Interviewer: The target is a bacterial polymerase nucleotidyl transferase domain-containing protein.

Target sequence: MIAPETIDAVAKVIAENFHPEKIVLFGSYATGTATPESDLDFLVVMKTDQPRNKRSVPIRLMFNPAPCAMDILVYTPDEVKKWNGATNHIVTEAFLDGRVLYDHRQ

Starting binder: PSVKDLVKMTPKEFQKALKTMSDEEWDELFDILEKEAEKSPEGVMAWNAATRASSGKNLSDRNLKLIQRVLAEWLRKNQ

Predicted complex (target, then binder):
Amino acid sequence: MIAPETIDAVAKVIAENFHPEKIVLFGSYATGTATPESDLDFLVVMKTDQPRNKRSVPIRLMFNPAPCAMDILVYTPDEVKKWNGATNHIVTEAFLDGRVLYDHRQ
Amino acid sequence: PSVKDLVKMTPKEFQKALKTMSDEEWDELFDILEKEAEKSPEGVMAWNAATRASSGKNLSDRNLKLIQRVLAEWLRKNQ
């Protein structure tokens, strides 16, 4: 199981280097159902011109080697606005059941 | 590979294709899956799976077949 301190440290590194609007922990670690086999799931909300398949690459390179198995999903603010509230969408799940680790407005 | 090619692949072939697809092929895939996500929960699930694959994650055979099923349905509707 990944320690809360490690989760916070990952979010801090991302925030300091990429200046996103938000970082949201979601998935099993956010809902309290994680097992030792579970990945950490982060949704990073930031503006980007990168194709969807390349967005997470610069962030993943900050963690080579990674401290643990991580999914890093990057959505733009416009995509969050479009999809938040859509049934079963990963954005909707992140904002309903997730925990905001970083918000640039705060 | 074209969408017709992706649908006909085995899951193993599709997993390999996802690792070597060009930016243009990814854009086409996401464009289709975004439209299907607007129409159904299954389309949303396929979109979610493709998003994880685009970040470098290997997909289960179940999720690979899910994407293929959604693409096949799109092809049927858009012939």
């Amino acid at each position: 199981m990944i320690a809360p301190e490690t989760i916070d440290a990952v979010a801090k590194v991302i925030a300091e280097n990429f200046h996103p609007e938000k970082i949201v922990l979601f998935g099993s670690y956010a809902t309290g159902t994680a097992t030792p086999e579970s990945d950490l799931d982060f949704l990073v909300v930031m503006k980007t011109d990168q194709p969807r398949n390349k967005r997470s690459v610069p962030i993943r390179l900050m963690f080579n080697p990674a401290p643990c198995a991580m999914d890093i999903l990057v959505y733009t603010p416009d995509e969050v606005k479009k999809w938040n509230g859509a049934t079963n969408h990963i954005v909707t799940e992140a904002f309903l059941d997730g925990r905001v680790l970083y918000d640039h407005r705060q | 590979p074209s969408v017709k090619d992706l649908v006909k692949m085995t899951p193993k072939e599709f997993q390999k294709a996802l690792k070597t697809m060009s930016d243009e092929e990814w854009d086409e895939l996401f464009d289709i899956l975004e439209k299907e996500a607007e129409k159904s929960p299954e389309g949303v699930m396929a979109w979610n799976a493709a998003t994880r694959a685009s970040s470098g994650k290997n997909l289960s055979d179940r999720n690979l077949k899910l994407i293929q099923r959604v693409l096949a349905e799109w092809l049927r509707k858009n012939q």

All structures and binding effects here are computed, not measured.

The first round changes binder Asp27, which grazes target Pro51, to Val. What happens?

Designer: Predicted binding is essentially unchanged, so the starting design stays. Val also only grazes Pro51, probably too little contact to matter.

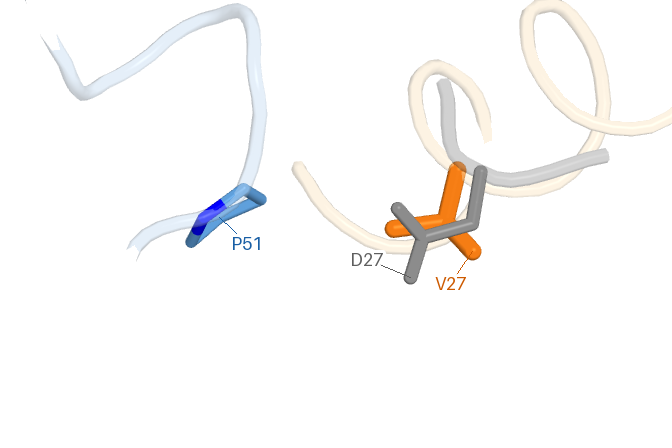
Asp27 to Val near target Pro51, with the old side chain gray, the new one orange and target residues blue. Each close-up shows one of several predicted models, with close polar atoms joined by dashes; the text counts only contacts that most of the models share.

Interviewer: Binder Val44 rests against target Asn88 and His89. What about Val44 to Asp?

Designer: That is predicted to impair binding. No reliable bound arrangement emerges, but burying a charge against this loop may be costly.

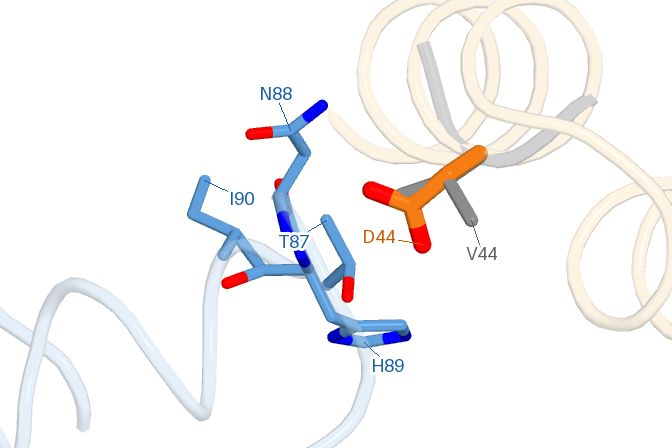
Val44 to Asp, overlaid on the earlier pose, with target residues Thr87 through Ile90.

Interviewer: Binder Asn48 touches target Ile90 and hydrogen-bonds to the backbone of Asn88 and Ile90. How does Asn48 to Trp fare?

Designer: It is less likely to bind, by the model, and its placement is uncertain. A bulky ring presumably cannot reproduce the small amide's hydrogen bonds.

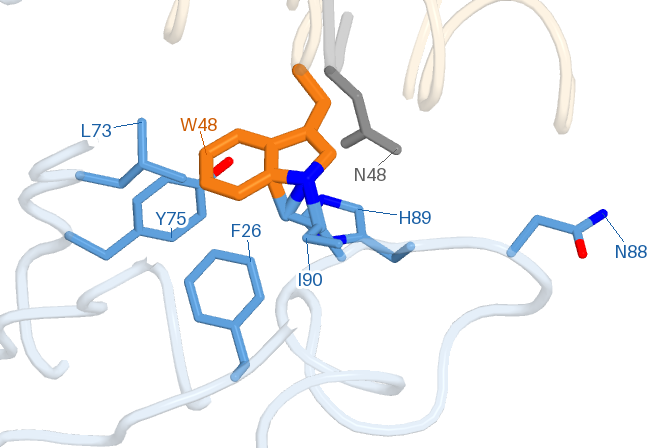
Asn48 to Trp, with target residues including Asn88, His89 and Ile90.

Interviewer: And Asn48 to Asp, facing that same backbone?

Designer: Predicted binding is impaired, with no dependable pose. Asp is similar in size but cannot donate a side-chain hydrogen bond, which suggests the amide itself matters.

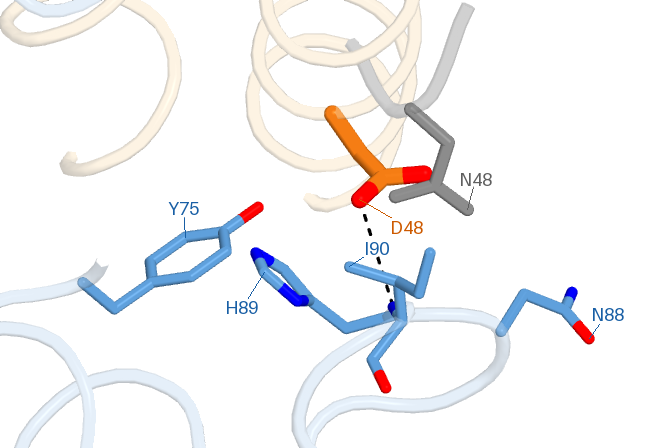
Asn48 to Asp, with target Tyr75, Asn88, His89 and Ile90.

Interviewer: Back beside target Asn88 and His89, what does binder Val44 to Gln do?

Designer: The model makes binding less likely and cannot place the binder with confidence. Since both charged and neutral polar replacements lose, this spot seems to prefer a compact nonpolar group.

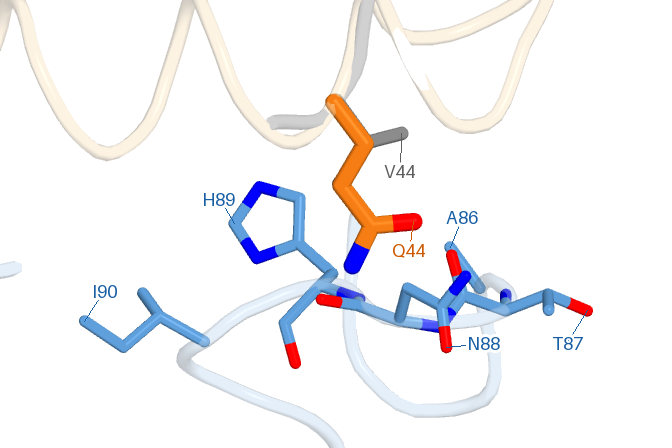
Val44 to Gln, overlaid on the earlier pose, with target residues Ala86 through Ile90.

Interviewer: Binder Ser55 makes a backbone hydrogen bond to target Arg60. What follows from Ser55 to Trp?

Designer: It is predicted to improve binding and becomes the best design so far. Trp lies against target Asp71, while binder Met45 gains contact with target Asn88, and binder Trp47 with target Tyr75. The added packing may outweigh losing binder Val44's contact with Asn88 and two salt bridges, binder Glu34 with target Lys82 and binder Arg52 with target Asp41.

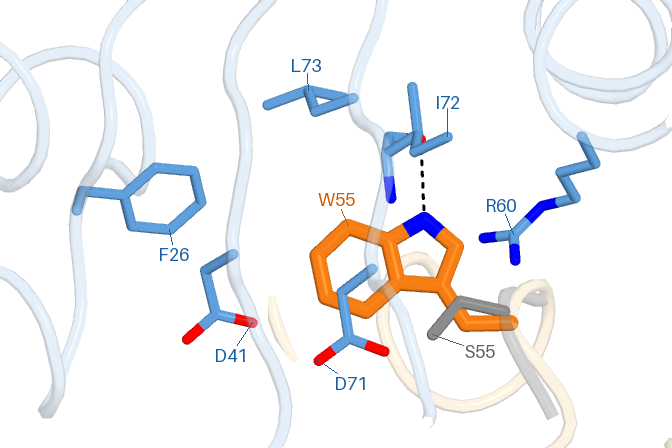
Ser55 to Trp, with the old binder overlaid on the new pose, near target Arg60, Asp71 and Leu73.

Interviewer: On that design come Asp23 to Tyr, Thr51 to Ile and Lys57 to His. Asp23 hydrogen-bonds to target Asn53 and pairs with Lys54, Thr51 touches target Ile90, and Lys57 pairs with target Asp39 and Asp71. The result?

Designer: Together they impair predicted binding. Tyr23 contacts Asn53 and Lys54, Ile51 meets target Leu73, and His57 hydrogen-bonds to both aspartates. Losing salt bridges at two sites is a plausible cause, though no single mutation can be blamed.

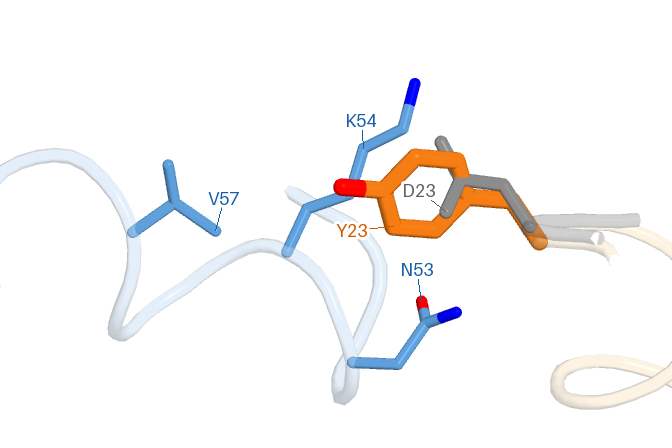
Asp23 to Tyr, with target Asn53, Lys54 and Val57.

Interviewer: Binder Trp47 sits against target Arg52, Tyr75 and His89, hydrogen-bonding to Tyr75. What about Trp47 to Phe?

Designer: By the model, it is less likely to bind than the best design so far. Phe keeps only target Arg52, and binder Met45 and Thr51 lose their packing too. In this setting, the smaller ring apparently gains nothing to offset those losses.

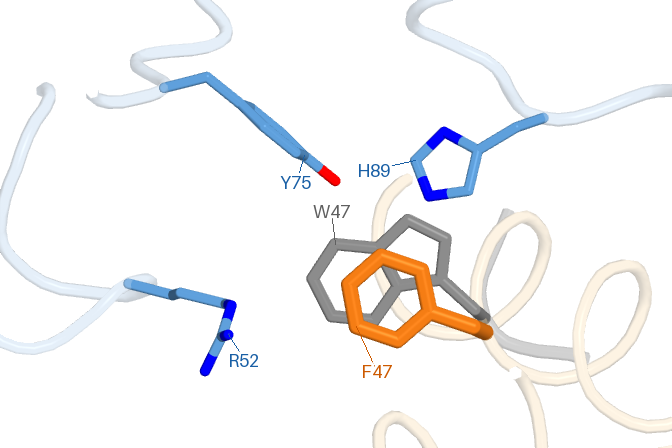
Trp47 to Phe, with target Arg52, Tyr75 and His89.

Interviewer: The next round combines Glu34 to Tyr, Glu38 to Tyr and Lys57 to Arg. Glu34 pairs with target Arg52, Glu38 pairs with target Lys82 and touches Trp83, and Lys57 bridges target Asp39 and Asp71. What happens?

Designer: Binding is predicted to be greatly impaired, and no reliable pose emerges. Removing two acids that face positive target residues could explain it, but the effect of Arg57 cannot be separated out.

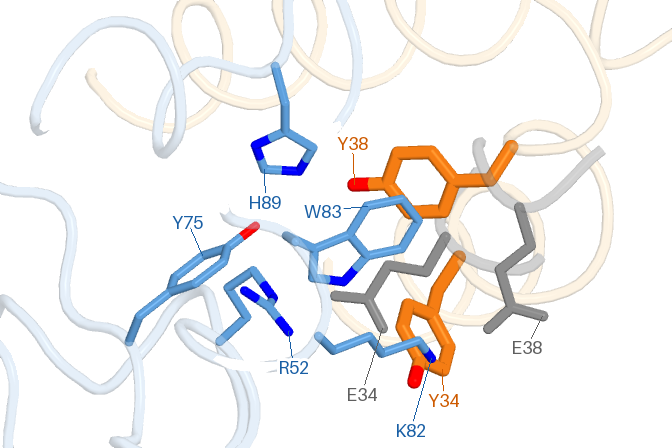
Glu38 to Tyr and Glu34 to Tyr, overlaid on the earlier pose, near target Arg52, Lys82 and Trp83.

Interviewer: How about Asp23 to Ser, Asp27 to Leu and binder Arg52 to Leu? Asp23 engages target Asn53 and Lys54, Asp27 skims target Pro51 and Asn53, and binder Arg52 now just brushes target Ile90.

Designer: This variant is far less likely to bind, by the model, and its position is unresolved. Losing Asp23's salt bridge may contribute, although all three mutations remove a charge.

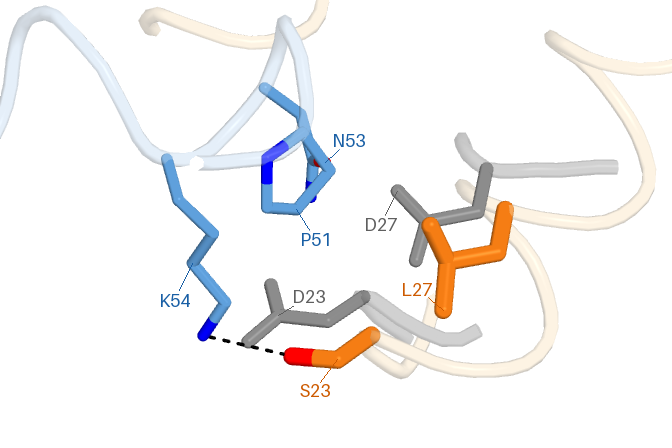
Asp23 to Ser and Asp27 to Leu, with target Pro51, Asn53 and Lys54.

Interviewer: Next are Lys39 to Met, Trp47 to Phe and Trp55 to Ala. Lys39 has no consistent target contact, Trp47 meets target Arg52, Tyr75 and His89, and Trp55 lies on target Asp71. How do they fare?

Designer: They are predicted to improve binding greatly, and all three carry forward. Met39 still has no consistent partner, Phe47 contacts target Arg52 and Trp83, and Ala55 lightly touches the patch around target Arg60 and Asp71. Binder Glu34 regains target Lys82, Val44 regains target Asn88, and Asn48 adds target His89, while a few other packing contacts go.

Phe47 alone was unfavorable, so its surroundings seem to matter. Removing both bulky tryptophans may let their helix settle better, but no mutation earns the credit alone.

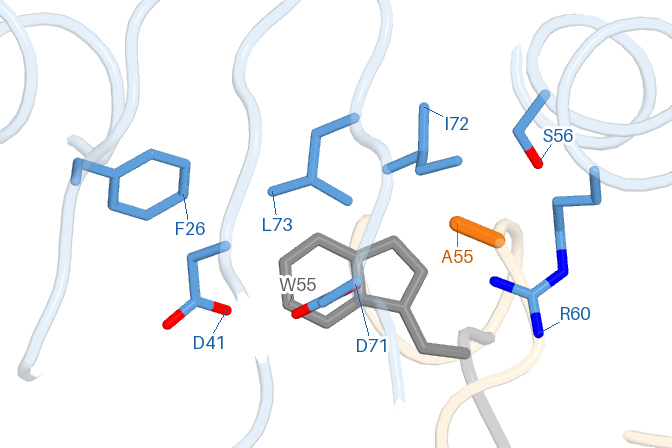
Trp55 to Ala, with target residues including Ser56, Arg60, Asp71 and Leu73.

Interviewer: With binder Phe47 against target Arg52 and Trp83, what does Phe47 to Leu do?

Designer: Binding becomes more likely, by the model, making this the best design so far. Leu keeps only Trp83. Binder Asp23 regains packing with target Lys54, while Glu34 loses its bridge to target Lys82. These contacts do not clearly explain the gain.

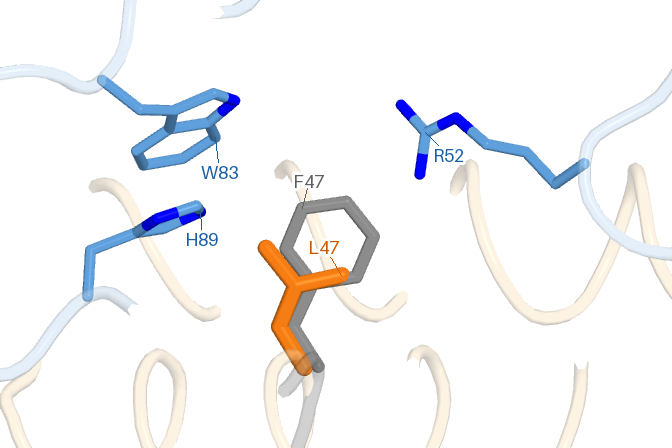
Phe47 to Leu, with target Arg52, Trp83 and His89.

Interviewer: Binder Glu34 pairs with target Arg52 and touches Trp83, and it lies near the like charge of target Glu79. What about Glu34 to Ile?

Designer: That sharply impairs predicted binding. Ile contacts target Trp83 and His89, the binder shifts, and its Asp23 loses the salt bridge to target Lys54. Glu34's charge pair may help hold the binder in register.

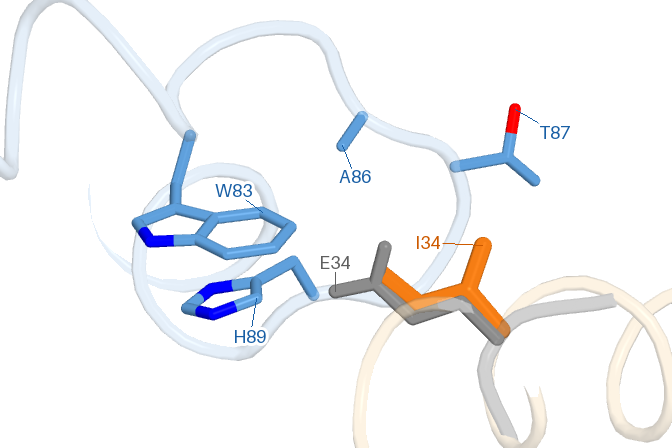
Glu34 to Ile, with the old binder overlaid on the new pose, near target Trp83, Ala86, Thr87 and His89.

Interviewer: And Glu34 to Leu, replacing the same partner of target Arg52?

Designer: The model rates it much less likely to bind. Leu reaches target Trp83, Asn88 and His89, but binder Leu47 loses Trp83. Nonpolar contact again seems a poor substitute for the salt bridge.

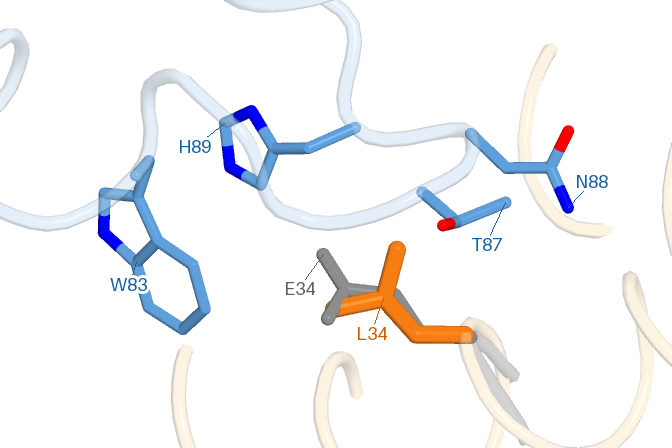
Glu34 to Leu, with the old binder overlaid on the new pose, near target Trp83, Thr87, Asn88 and His89.

Interviewer: Now take Glu34 to Asp, Thr51 to Glu and Lys57 to Glu. Glu34 pairs with target Arg52, Thr51 grazes target Leu73, Tyr75 and Ile90, and Lys57 bridges target Asp39 and Asp71. What results?

Designer: Predicted binding is severely impaired, and the binder docks differently. Asp34 and Glu51 meet target Asn53, Glu51 hydrogen-bonds to target Ser56, and Glu57 hardly reaches target Ala69. Reversing the charge that faces two aspartates probably causes repulsion, though the other mutations may contribute.

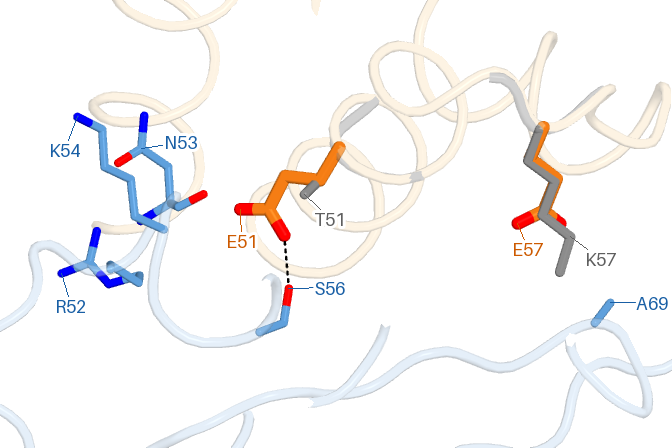
Thr51 to Glu and Lys57 to Glu, with the old binder overlaid on the new pose, near target Asn53, Ser56 and Ala69.

Interviewer: Binder Trp26 leans on target Asn53. How does Trp26 to Asn do?

Designer: It is predicted to impair binding. Asn still touches Asn53, and binder Thr51 gains target Tyr75, so the contacts offer no clear reason. The large ring may cover more surface or support the binder's fold.

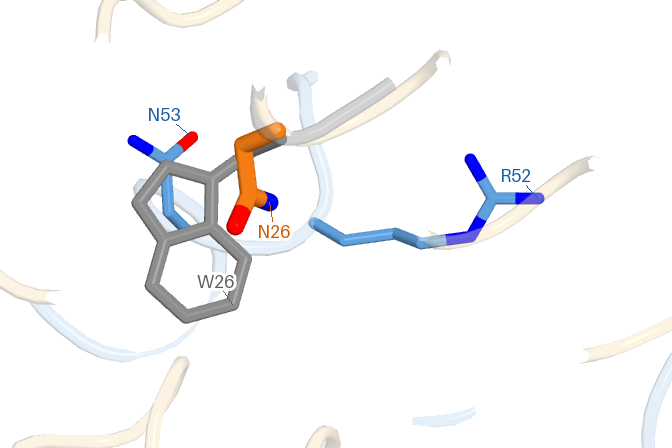
Trp26 to Asn, with target Arg52 and Asn53.

Interviewer: What of Asp23 to Glu, Phe30 to His and Leu47 to Arg? Asp23 engages target Asn53 and Lys54, Phe30 rests on target Arg52, and Leu47 on target Trp83.

Designer: By the model, binding is far less likely, with no trustworthy pose. Putting polar or positive groups in two nonpolar positions near target Arg52 may be responsible, but the effects are not isolated.

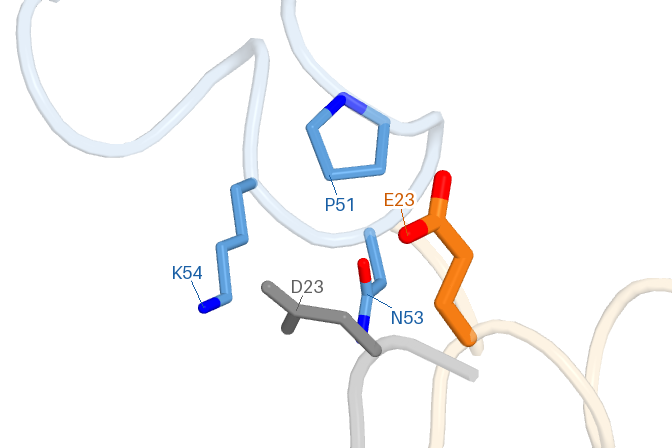
Asp23 to Glu, with target Pro51, Asn53 and Lys54.

Interviewer: Which design is best overall?

Designer: The one carrying Lys39 to Met, Trp47 to Leu and Ser55 to Ala relative to the start. It is predicted to be far more likely to bind than the starting design, and its interface is modelled with confidence.

Final sequence: PSVKDLVKMTPKEFQKALKTMSDEEWDELFDILEKEAEMSPEGVMALNAATRASAGKNLSDRNLKLIQRVLAEWLRKNQ

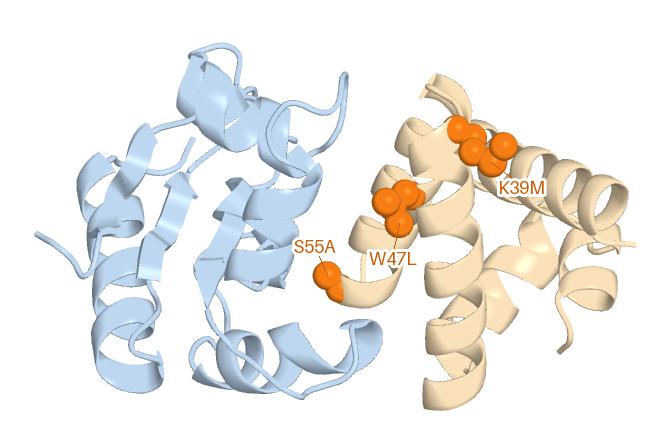
The final complex, with the target pale blue, the binder pale orange and side chains that differ from the start as orange spheres.

Interviewer: What does this target want from a binder?

Designer: The predictions favor matched charges along two helices and the following loop. Binder Asp23, Glu34 and Glu38 face target Lys54, Arg52 and Lys82 respectively, while binder Arg52 and Lys57 meet the acidic patch of target Asp39, Asp41 and Asp71. The evidence is clearest for Glu34, since the others change only in combinations.

At the target loop around Asn88 and His89, the predictions favor compact, nonpolar Val44 and the backbone-binding amide of Asn48. Binder Trp26 and Phe30 lay aromatic rings against target Asn53 and Arg52. Leu47 suits target Trp83 when accompanied by a small Ala55, though the preferred sizes there appear to depend on context.

The predictions argue against polar residues at binder position 44, replacing the amide at 48, trading Glu34 for a hydrophobic residue, shrinking Trp26 to Asn, and combinations that remove or reverse the paired charges.